# A nanobody against a prevent-host-death family protein

The surface this nanobody covers on its target, a prevent-host-death family protein from Coriobacteriia, is made of loops, strands and short helical stretches. Valines, prolines and leucines supply nonpolar patches, with acidic aspartates among them. All structures and binding effects described here are computed, and none has been measured in a laboratory.

Target sequence: MDGSAKLPPPAPVGITELKNNFASIAKRVHDTSVPCTVLKQGRAYVAIVPVDPGYRTMGKYACNQYTRVLRRLFTFCRNAHDHRITFVLRRRNEDYVAIAPLDPPDTED

Starting nanobody: QLQLVESGGGLVQAGGSMRLSCAASRNIDDYSLGWHRQAPGKQRELVAKISVGGTKYADSVKGRFTISRDNTKNTVYLQMNSLKVEDTAVYYCAAMSLRTYELYWGQGTQVTVSS

Here is the predicted structure of the unmutated complex.
């Protein structure tokens, strides 16, 4: 039973740990394409995700420069969560990572 | 839940070709699909991914590997050409929900490239 779907996901991080380690977390997400769940007060809040080229068709989004977002990280995470906006962080001439809202889990999940 | 089942791995001579397949248990239109691999003593790494907007490849496989998908068959493929001994690894199919960002993995299939 254990050969399938048993690779461990990266552990979720809290919002403070995210702020303190954003560059390394973002680089890992960018390089591995494995998302990182961000917790606030122990609950799923937002995720740092690889950028999907089709994001423009998947709800609200806004593009911002990576360094601008990093300077105001808590504000962007809160806005992503509260307003259901995916913030695509751009670096030089490419989409680097995104901060995405999470859908609520299924009711019985 | 999404289930992924890889097939097509095995032993191949260097310079040869091999095609991996990954069948999904449901429609994959809302998923980003990819292949990762883990060689002995190394961390898992992305090999290739495919999305509606295009593909991305690790530098070490560019020009030799091709990822593709057939949404009518809920299947993603990795065509591996000009195989090298350093391509030896367990290859894992991965799917990420574009709605929830939940990540699903297959069980992996061994690819062994002999000289």
């Amino acid at each position: 039973m254990d050969g399938s779907a048993k690779l461990p996901p990266p552990a979720p991080v809290g919002i403070t740990e995210l702020k303190n380690n954003f560059a390394s977390i973002a680089k890992r997400v960018h390089d591995t394409s494995v998302p990182c769940t961000v917790l606030k007060q122990g609950r799923a809040y937002v995720a740092i995700v690889p950028v999907d080229p089709g994001y423009r068709t998947m709800g609200k989004y806004a593009c911002n420069q990576y360094t601008r977002v990093l300077r105001r990280l808590f504000t962007f995470c809160r806005n992503a969560h509260d307003h259901r906006i995916t913030f695509v962080l751009r670096r030089r001439n490419e989409d680097y990572v995104a901060i995405a809202p999470l859908d609520p889990p299924d009711t019985e999940d | 839940q999404l289930q992924l089942v890889e097939s097509g791995g095995g032993l191949v001579q260097a310079g040869g070709s091999m095609r991996l397949s990954c069948a999904a248990s449901r429609n994959i239109d809302d998923y980003s699909l990819g292949w990762h691999r883990q060689a002995p003593g190394k961390q898992r790494e992305l090999v290739a991914k495919i999305s509606v907007g295009g593909t991305k490849y690790a530098d070490s496989v560019k020009g030799r590997f091709t990822i593709s998908r057939d949404n009518t068959k809920n299947t993603v493929y990795l065509q591996m050409n000009s195989l090298k001994v350093e391509d030896t690894a367990v290859y894992y199919c991965a799917a990420m929900s574009l709605r929830t960002y939940e990540l699903y993995w297959g069980q992996g299939t061994q690819v062994t490239v002999s000289s």

Numbering runs sequentially along each chain, without an antibody numbering scheme. Target residues are always labelled as such, and all others belong to the binder.

The starting design, our first lead, makes most of its contacts through CDR3, the third binding loop. Met96 rests on target Pro35 and Pro50, Leu98 on target Asp52 and Met58, Tyr101 on target Val49 and Ala100, and Leu103 on target Val34. Arg99 forms a salt bridge with target Asp103, while Ser51 in CDR2 hydrogen-bonds to target Asp52.

## Where CDR2 and CDR3 meet the target

With glutamate in place of Lys49, tyrosine in place of Arg99 and phenylalanine in place of Tyr101, the binder is predicted to hold the target far more loosely. No reliable bound arrangement emerges, so the new contacts are unknown. Removing the salt-bridging arginine and reversing a charge in CDR2 may both sit poorly with an acidic surface.

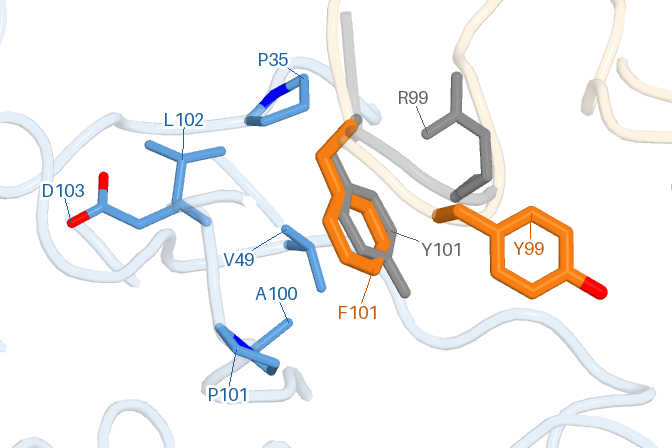
Phenylalanine in place of Tyr101 and tyrosine in place of Arg99, with old side chains gray, new ones orange, and target residues including Val49, Ala100 and Asp103 blue. These views use one predicted model apiece and draw its polar contacts as dashes; the discussion ignores those that don't recur across predictions.

Swapping in tyrosine in place of Gly53, isoleucine in place of Met96 and methionine in place of Leu98 is expected to leave a much weaker binder. It cannot be placed on the target with confidence. Gly53 only grazes target Pro53 and Gly54, where a ring may lack room, and the other mutations reshape two nonpolar contacts.

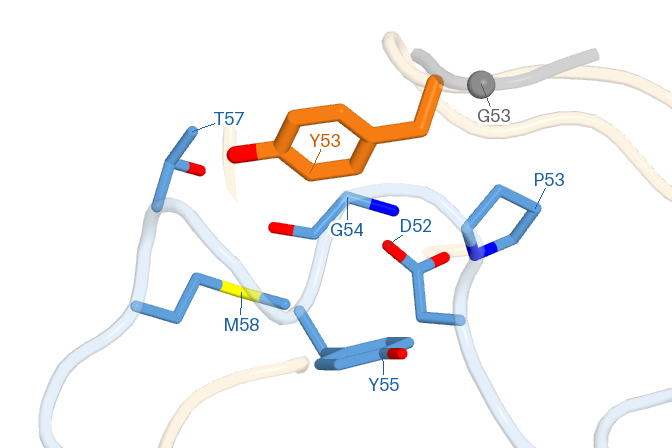
Tyrosine in place of Gly53, laid onto the earlier design's pose, with target Asp52, Pro53 and Gly54.

For serine in place of Thr100, predicted binding moves in neither direction to any real extent, and the lead stands. Threonine brushes target Leu102, while serine brushes target Leu102 through Pro105. Neither makes firm contact, so the lost methyl group probably matters little here.

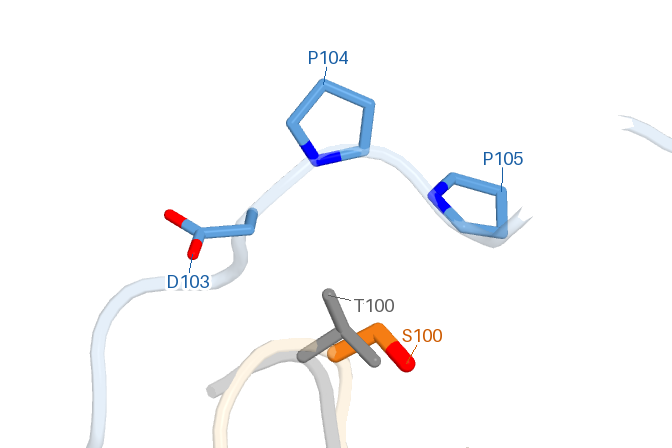
Serine in place of Thr100, with target Asp103, Pro104 and Pro105.

The expectation is that threonine in place of Gly54, aspartate in place of Ser97 and phenylalanine in place of Leu103 together strengthen binding. This mutant becomes the current lead. Phe103 covers target Pro35 as well as Val34, whereas Thr54 touches the target only lightly and Asp97 has no lasting contact. The binder shifts, bringing Trp105 onto target Val34 and moving Leu98 from target Met58 to Tyr55. A broad ring plausibly suits the valine and proline patch, though its share of the gain is not isolated.

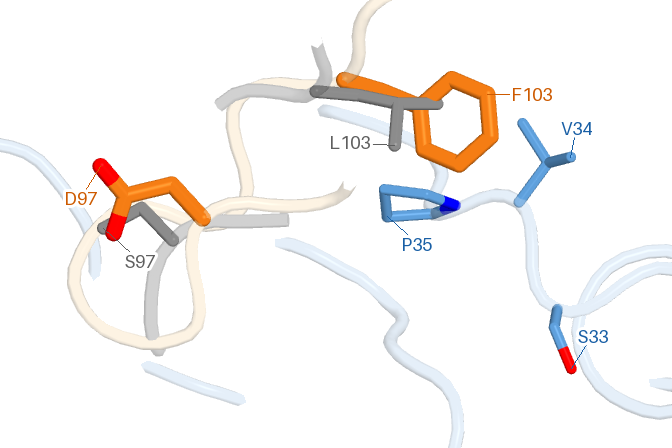
Phenylalanine in place of Leu103 and aspartate in place of Ser97, with target Ser33, Val34 and Pro35.

Relative to the current lead, phenylalanine in place of Ser51, asparagine in place of Val52, tryptophan in place of Met96 and lysine in place of Leu98 make a far poorer predicted binder. There is no dependable complex to inspect. Possible costs include losing the hydroxyl that bonds to target Asp52, crowding position 96, and putting polar groups where valine and leucine lie against target Gly54 and Tyr55.

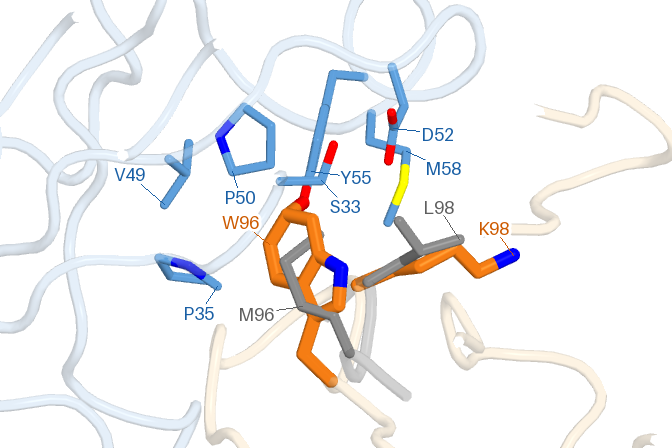
Tryptophan in place of Met96 and lysine in place of Leu98, with target Pro35, Pro50, Asp52 and Tyr55.

The mutant with valine in place of Thr54, glycine in place of Glu102 and leucine in place of Phe103 binds far worse than the current lead, according to the prediction. The contacts hardly explain so large a drop. Val54 settles on target Pro53, Leu103 still reaches target Val34 and Pro35, and Leu98 trades target Tyr55 for Met58. Position 102 has no stable contact either way, but glycine might make CDR3 too flexible.

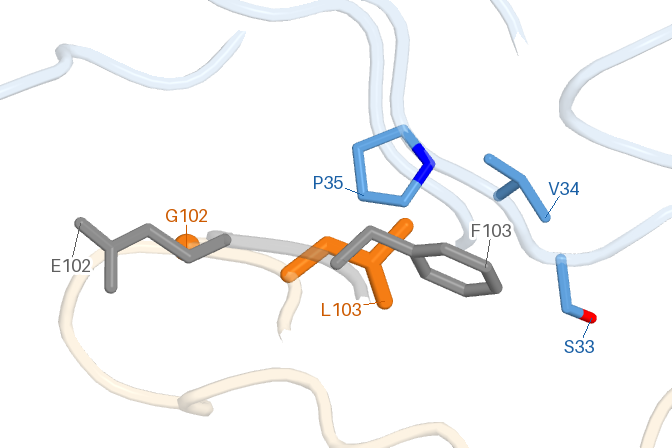
Leucine in place of Phe103 and glycine in place of Glu102, with target Ser33, Val34 and Pro35.

## CDR3 along target residues 100 to 103

With histidine in place of Tyr101, the binder is modelled as holding the target more loosely, so the lead is unchanged. The smaller ring keeps target Val49 and Ala100 but loses target Leu102. Although Leu98 picks up target Met58, that apparently does not compensate.

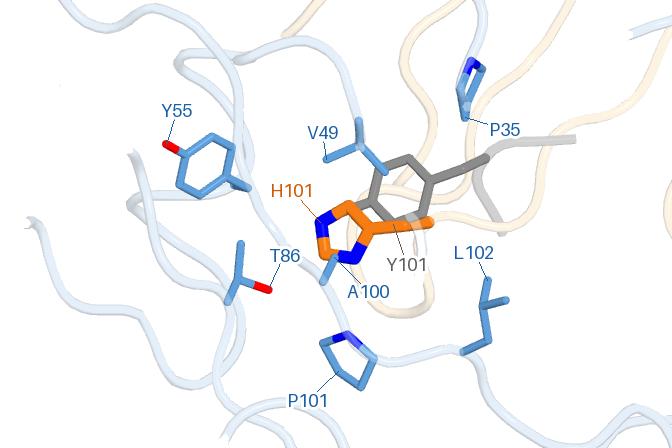
Histidine in place of Tyr101, with target Val49, Tyr55, Ala100 and Leu102.

Putting histidine in place of Val52, serine in place of Thr100, histidine in place of Tyr101 and alanine in place of Glu102 is predicted to leave a stronger binder. All four enter the current lead. His101 gives up target Leu102 but now lies against target Tyr55, hydrogen-bonding to it and to the backbone of target Pro101. Ser100 forms a backbone-to-backbone hydrogen bond with target Asp103, His52 keeps valine's contact with target Gly54, and Ala102 grazes target Leu102. Elsewhere, Asp30, Leu46 and Met96 gain contacts with target Met58, Ser33 and Val49, respectively.

Neither Ser100 nor His101 helps alone, so context seems to matter. Perhaps the combined mutations let CDR3 settle where these hydrogen bonds can form.

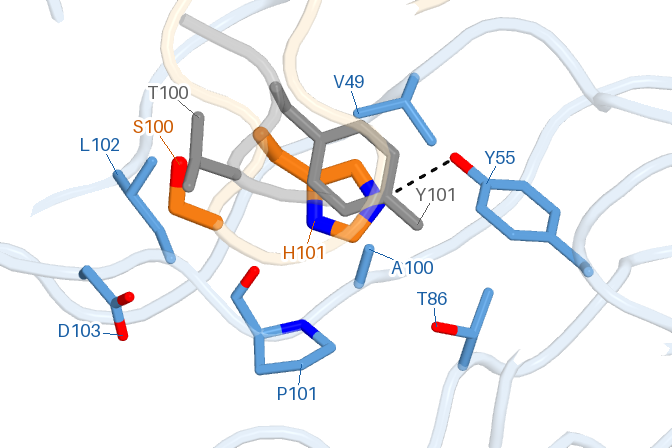
Histidine in place of Tyr101 and serine in place of Thr100, with target Tyr55, Pro101 and Asp103.

For phenylalanine in place of His52, asparagine in place of Ser100, tyrosine in place of His101 and tryptophan in place of Phe103, the predicted direction of binding is steeply downward. The mutant finds no convincing position on the target. Every replacement is larger, which may crowd the interface, and tyrosine is unlikely to reproduce histidine's hydrogen bonds.

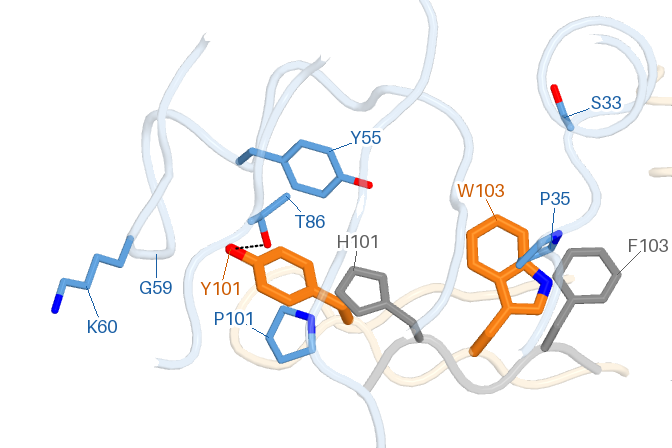
Tyrosine in place of His101 and tryptophan in place of Phe103, with target Pro35, Tyr55 and Pro101.

The computed forecast is that tyrosine in place of Ser100 weakens binding, and serine stays. Tyrosine still touches target Asp103, but the backbone hydrogen bond disappears, as does the contact of Met96 with target Val49. A bulky side chain can disturb a backbone bond by displacing the loop, which may be happening here.

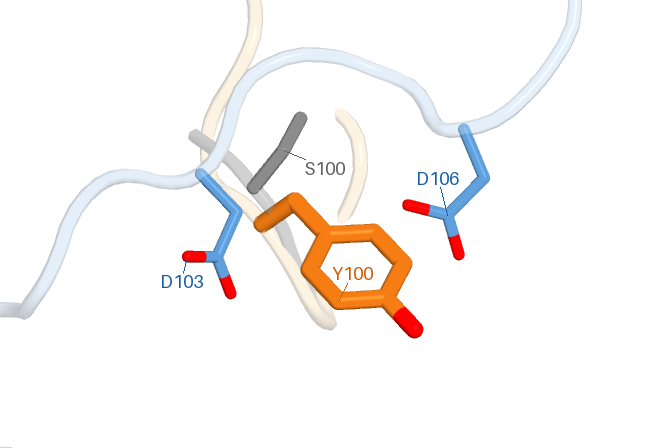
Tyrosine in place of Ser100, with target Asp103 and Asp106.

## Around target Pro53 and Tyr55

Compared with the current lead, valine in place of Thr54 makes a better predicted binder, and it is carried forward. Both side chains rest on target Pro53, and Ser51 now joins them. Exchanging a hydroxyl for a methyl probably suits the nonpolar proline ring. This suggests that the earlier mutant containing Val54 suffers from its other mutations or its different background.

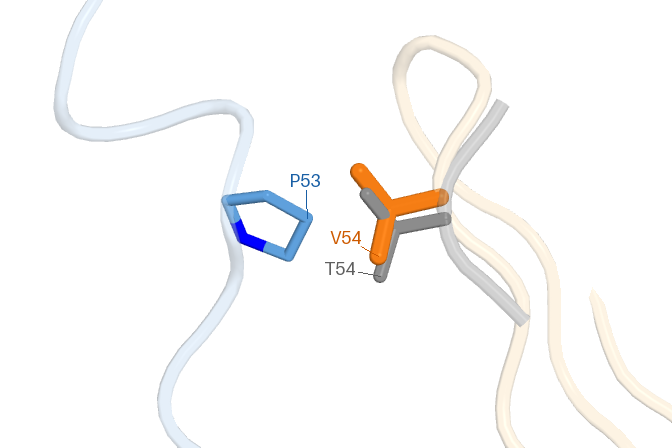
Valine in place of Thr54, with target Pro53.

By the prediction, the mutant with glutamine in place of Leu98, threonine in place of His101 and tyrosine in place of Phe103 binds far worse than the current lead. Its placement is too uncertain to read contacts from. Glutamine and tyrosine add polar groups at largely nonpolar contacts, while threonine may be too short to bridge target Tyr55 and Pro101.

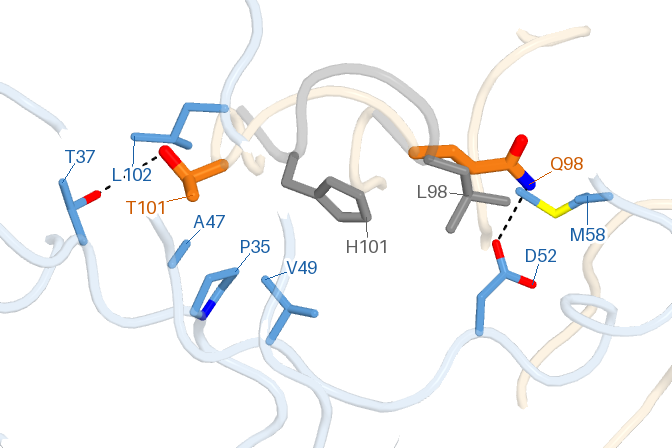
Threonine in place of His101 and glutamine in place of Leu98, with target Val49, Asp52 and Met58.

With valine in place of Met96, methionine in place of Arg99, glutamate in place of Ser100 and leucine in place of His101, modelled binding is much looser. No trustworthy complex results. In the lead, Arg99 now lies on target Met58 and makes a backbone hydrogen bond to target Arg84. Beyond any disturbance there, leucine cannot supply histidine's side-chain hydrogen bonds, and glutamate may be repelled by target Asp103.

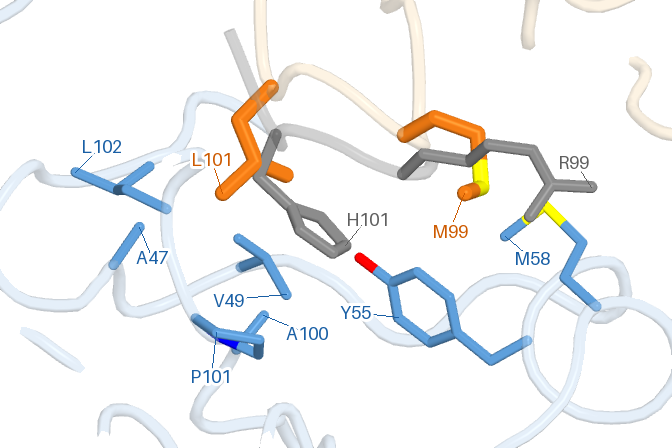
Leucine in place of His101 and methionine in place of Arg99, with target Val49, Tyr55, Met58 and Pro101.

Swapping in valine in place of Leu98, lysine in place of Arg99 and asparagine in place of both His101 and Phe103 is expected to leave a far weaker binder. Asn101 keeps the hydrogen bonds but no longer packs against target Val49 or Tyr55. Asn103 loses target Val34, Lys99 has no stable partner, and Val98 trades target Asp52 for Gly54. The binder shifts, and Lys49 gains a salt bridge to target Asp52. Polar bonds apparently cannot make up for the lost packing.

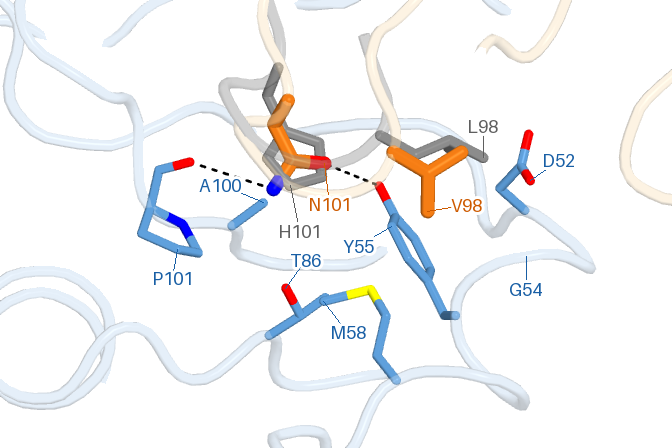
Asparagine in place of His101 and valine in place of Leu98, with target Gly54, Tyr55, Met58 and Pro101.

## CDR1 and its neighbouring loops

For glycine in place of Asp30, alanine in place of Ser32, valine in place of His52 and serine in place of Asp97, computed binding heads sharply downward. Ala32 cannot make serine's hydrogen bond to target Asp52. Positions 30 and 52 now only skim target Met58 and Gly54, respectively, and the binder shifts. Position 97 still has no steady contact, so any effect there is probably indirect.

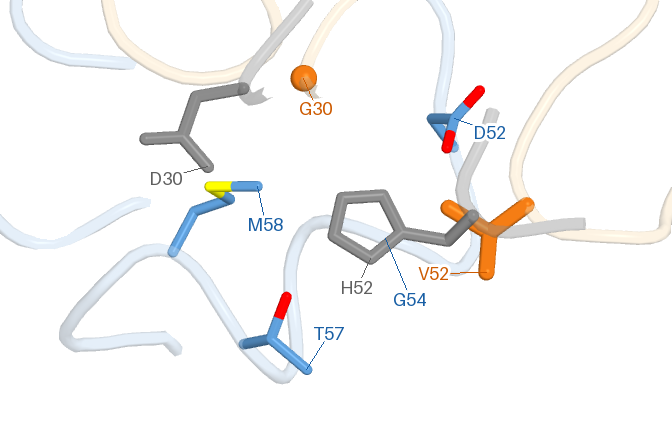
Valine in place of His52 and glycine in place of Asp30, with target Asp52, Gly54 and Met58.

The expectation is that lysine in place of Arg26, glycine in place of Leu98, arginine in place of Ser100 and methionine in place of Phe103 greatly weaken binding. Lys26 drops the salt bridge to target Asp106, and Gly98 loses leucine's contacts with target Asp52, Tyr55 and Met58. Arg100 touches target Pro105 instead of bonding to target Asp103, while Met103 loses target Val34. The binder shifts and gains CDR2 contacts, seemingly too little to compensate.

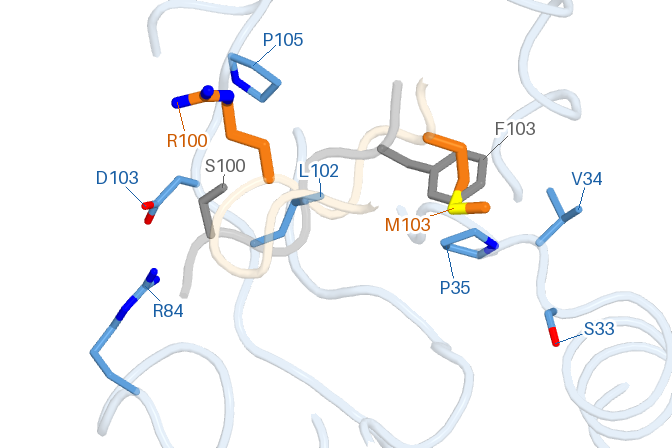
Arginine in place of Ser100 and methionine in place of Phe103, with target Val34, Pro35, Asp103 and Pro105.

## The whole interface

The best design is the lead obtained with the single mutation of valine in place of Thr54: QLQLVESGGGLVQAGGSMRLSCAASRNIDDYSLGWHRQAPGKQRELVAKISHGVTKYADSVKGRFTISRDNTKNTVYLQMNSLKVEDTAVYYCAAMDLRSHAFYWGQGTQVTVSS

It differs from the start by His52, Val54, Asp97, Ser100, His101, Ala102 and Phe103. It is predicted to bind far better, and its interface is modelled with confidence.

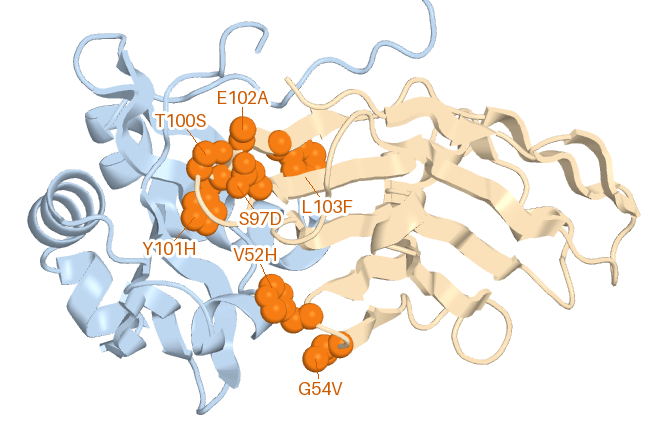
The whole final complex, with the target pale blue, the binder pale orange and side chains that differ from the start as orange spheres.

The predictions favor a CDR3 that combines nonpolar packing with well-placed hydrogen bonds. Met96 covers target Val49, Leu98 covers target Tyr55 and Met58, and an aromatic Phe103 spans target Val34 and Pro35. A small residue at 100 suits backbone pairing with target Asp103. Histidine at 101 both packs and hydrogen-bonds, though it is favored only alongside its companion mutations.

Outside CDR3, the clearest preference is for nonpolar Val54 against target Pro53. The favored design also offers the hydroxyls of Ser32 and Ser51 to target Asp52, and the positive charge of Arg26 to target Asp106.

The predictions argue against bulk at 100. Less certainly, because these mutations come in groups, they also disfavor polar or smaller replacements at 98 and 103, glycine at 102, and removal of the serines facing target Asp52.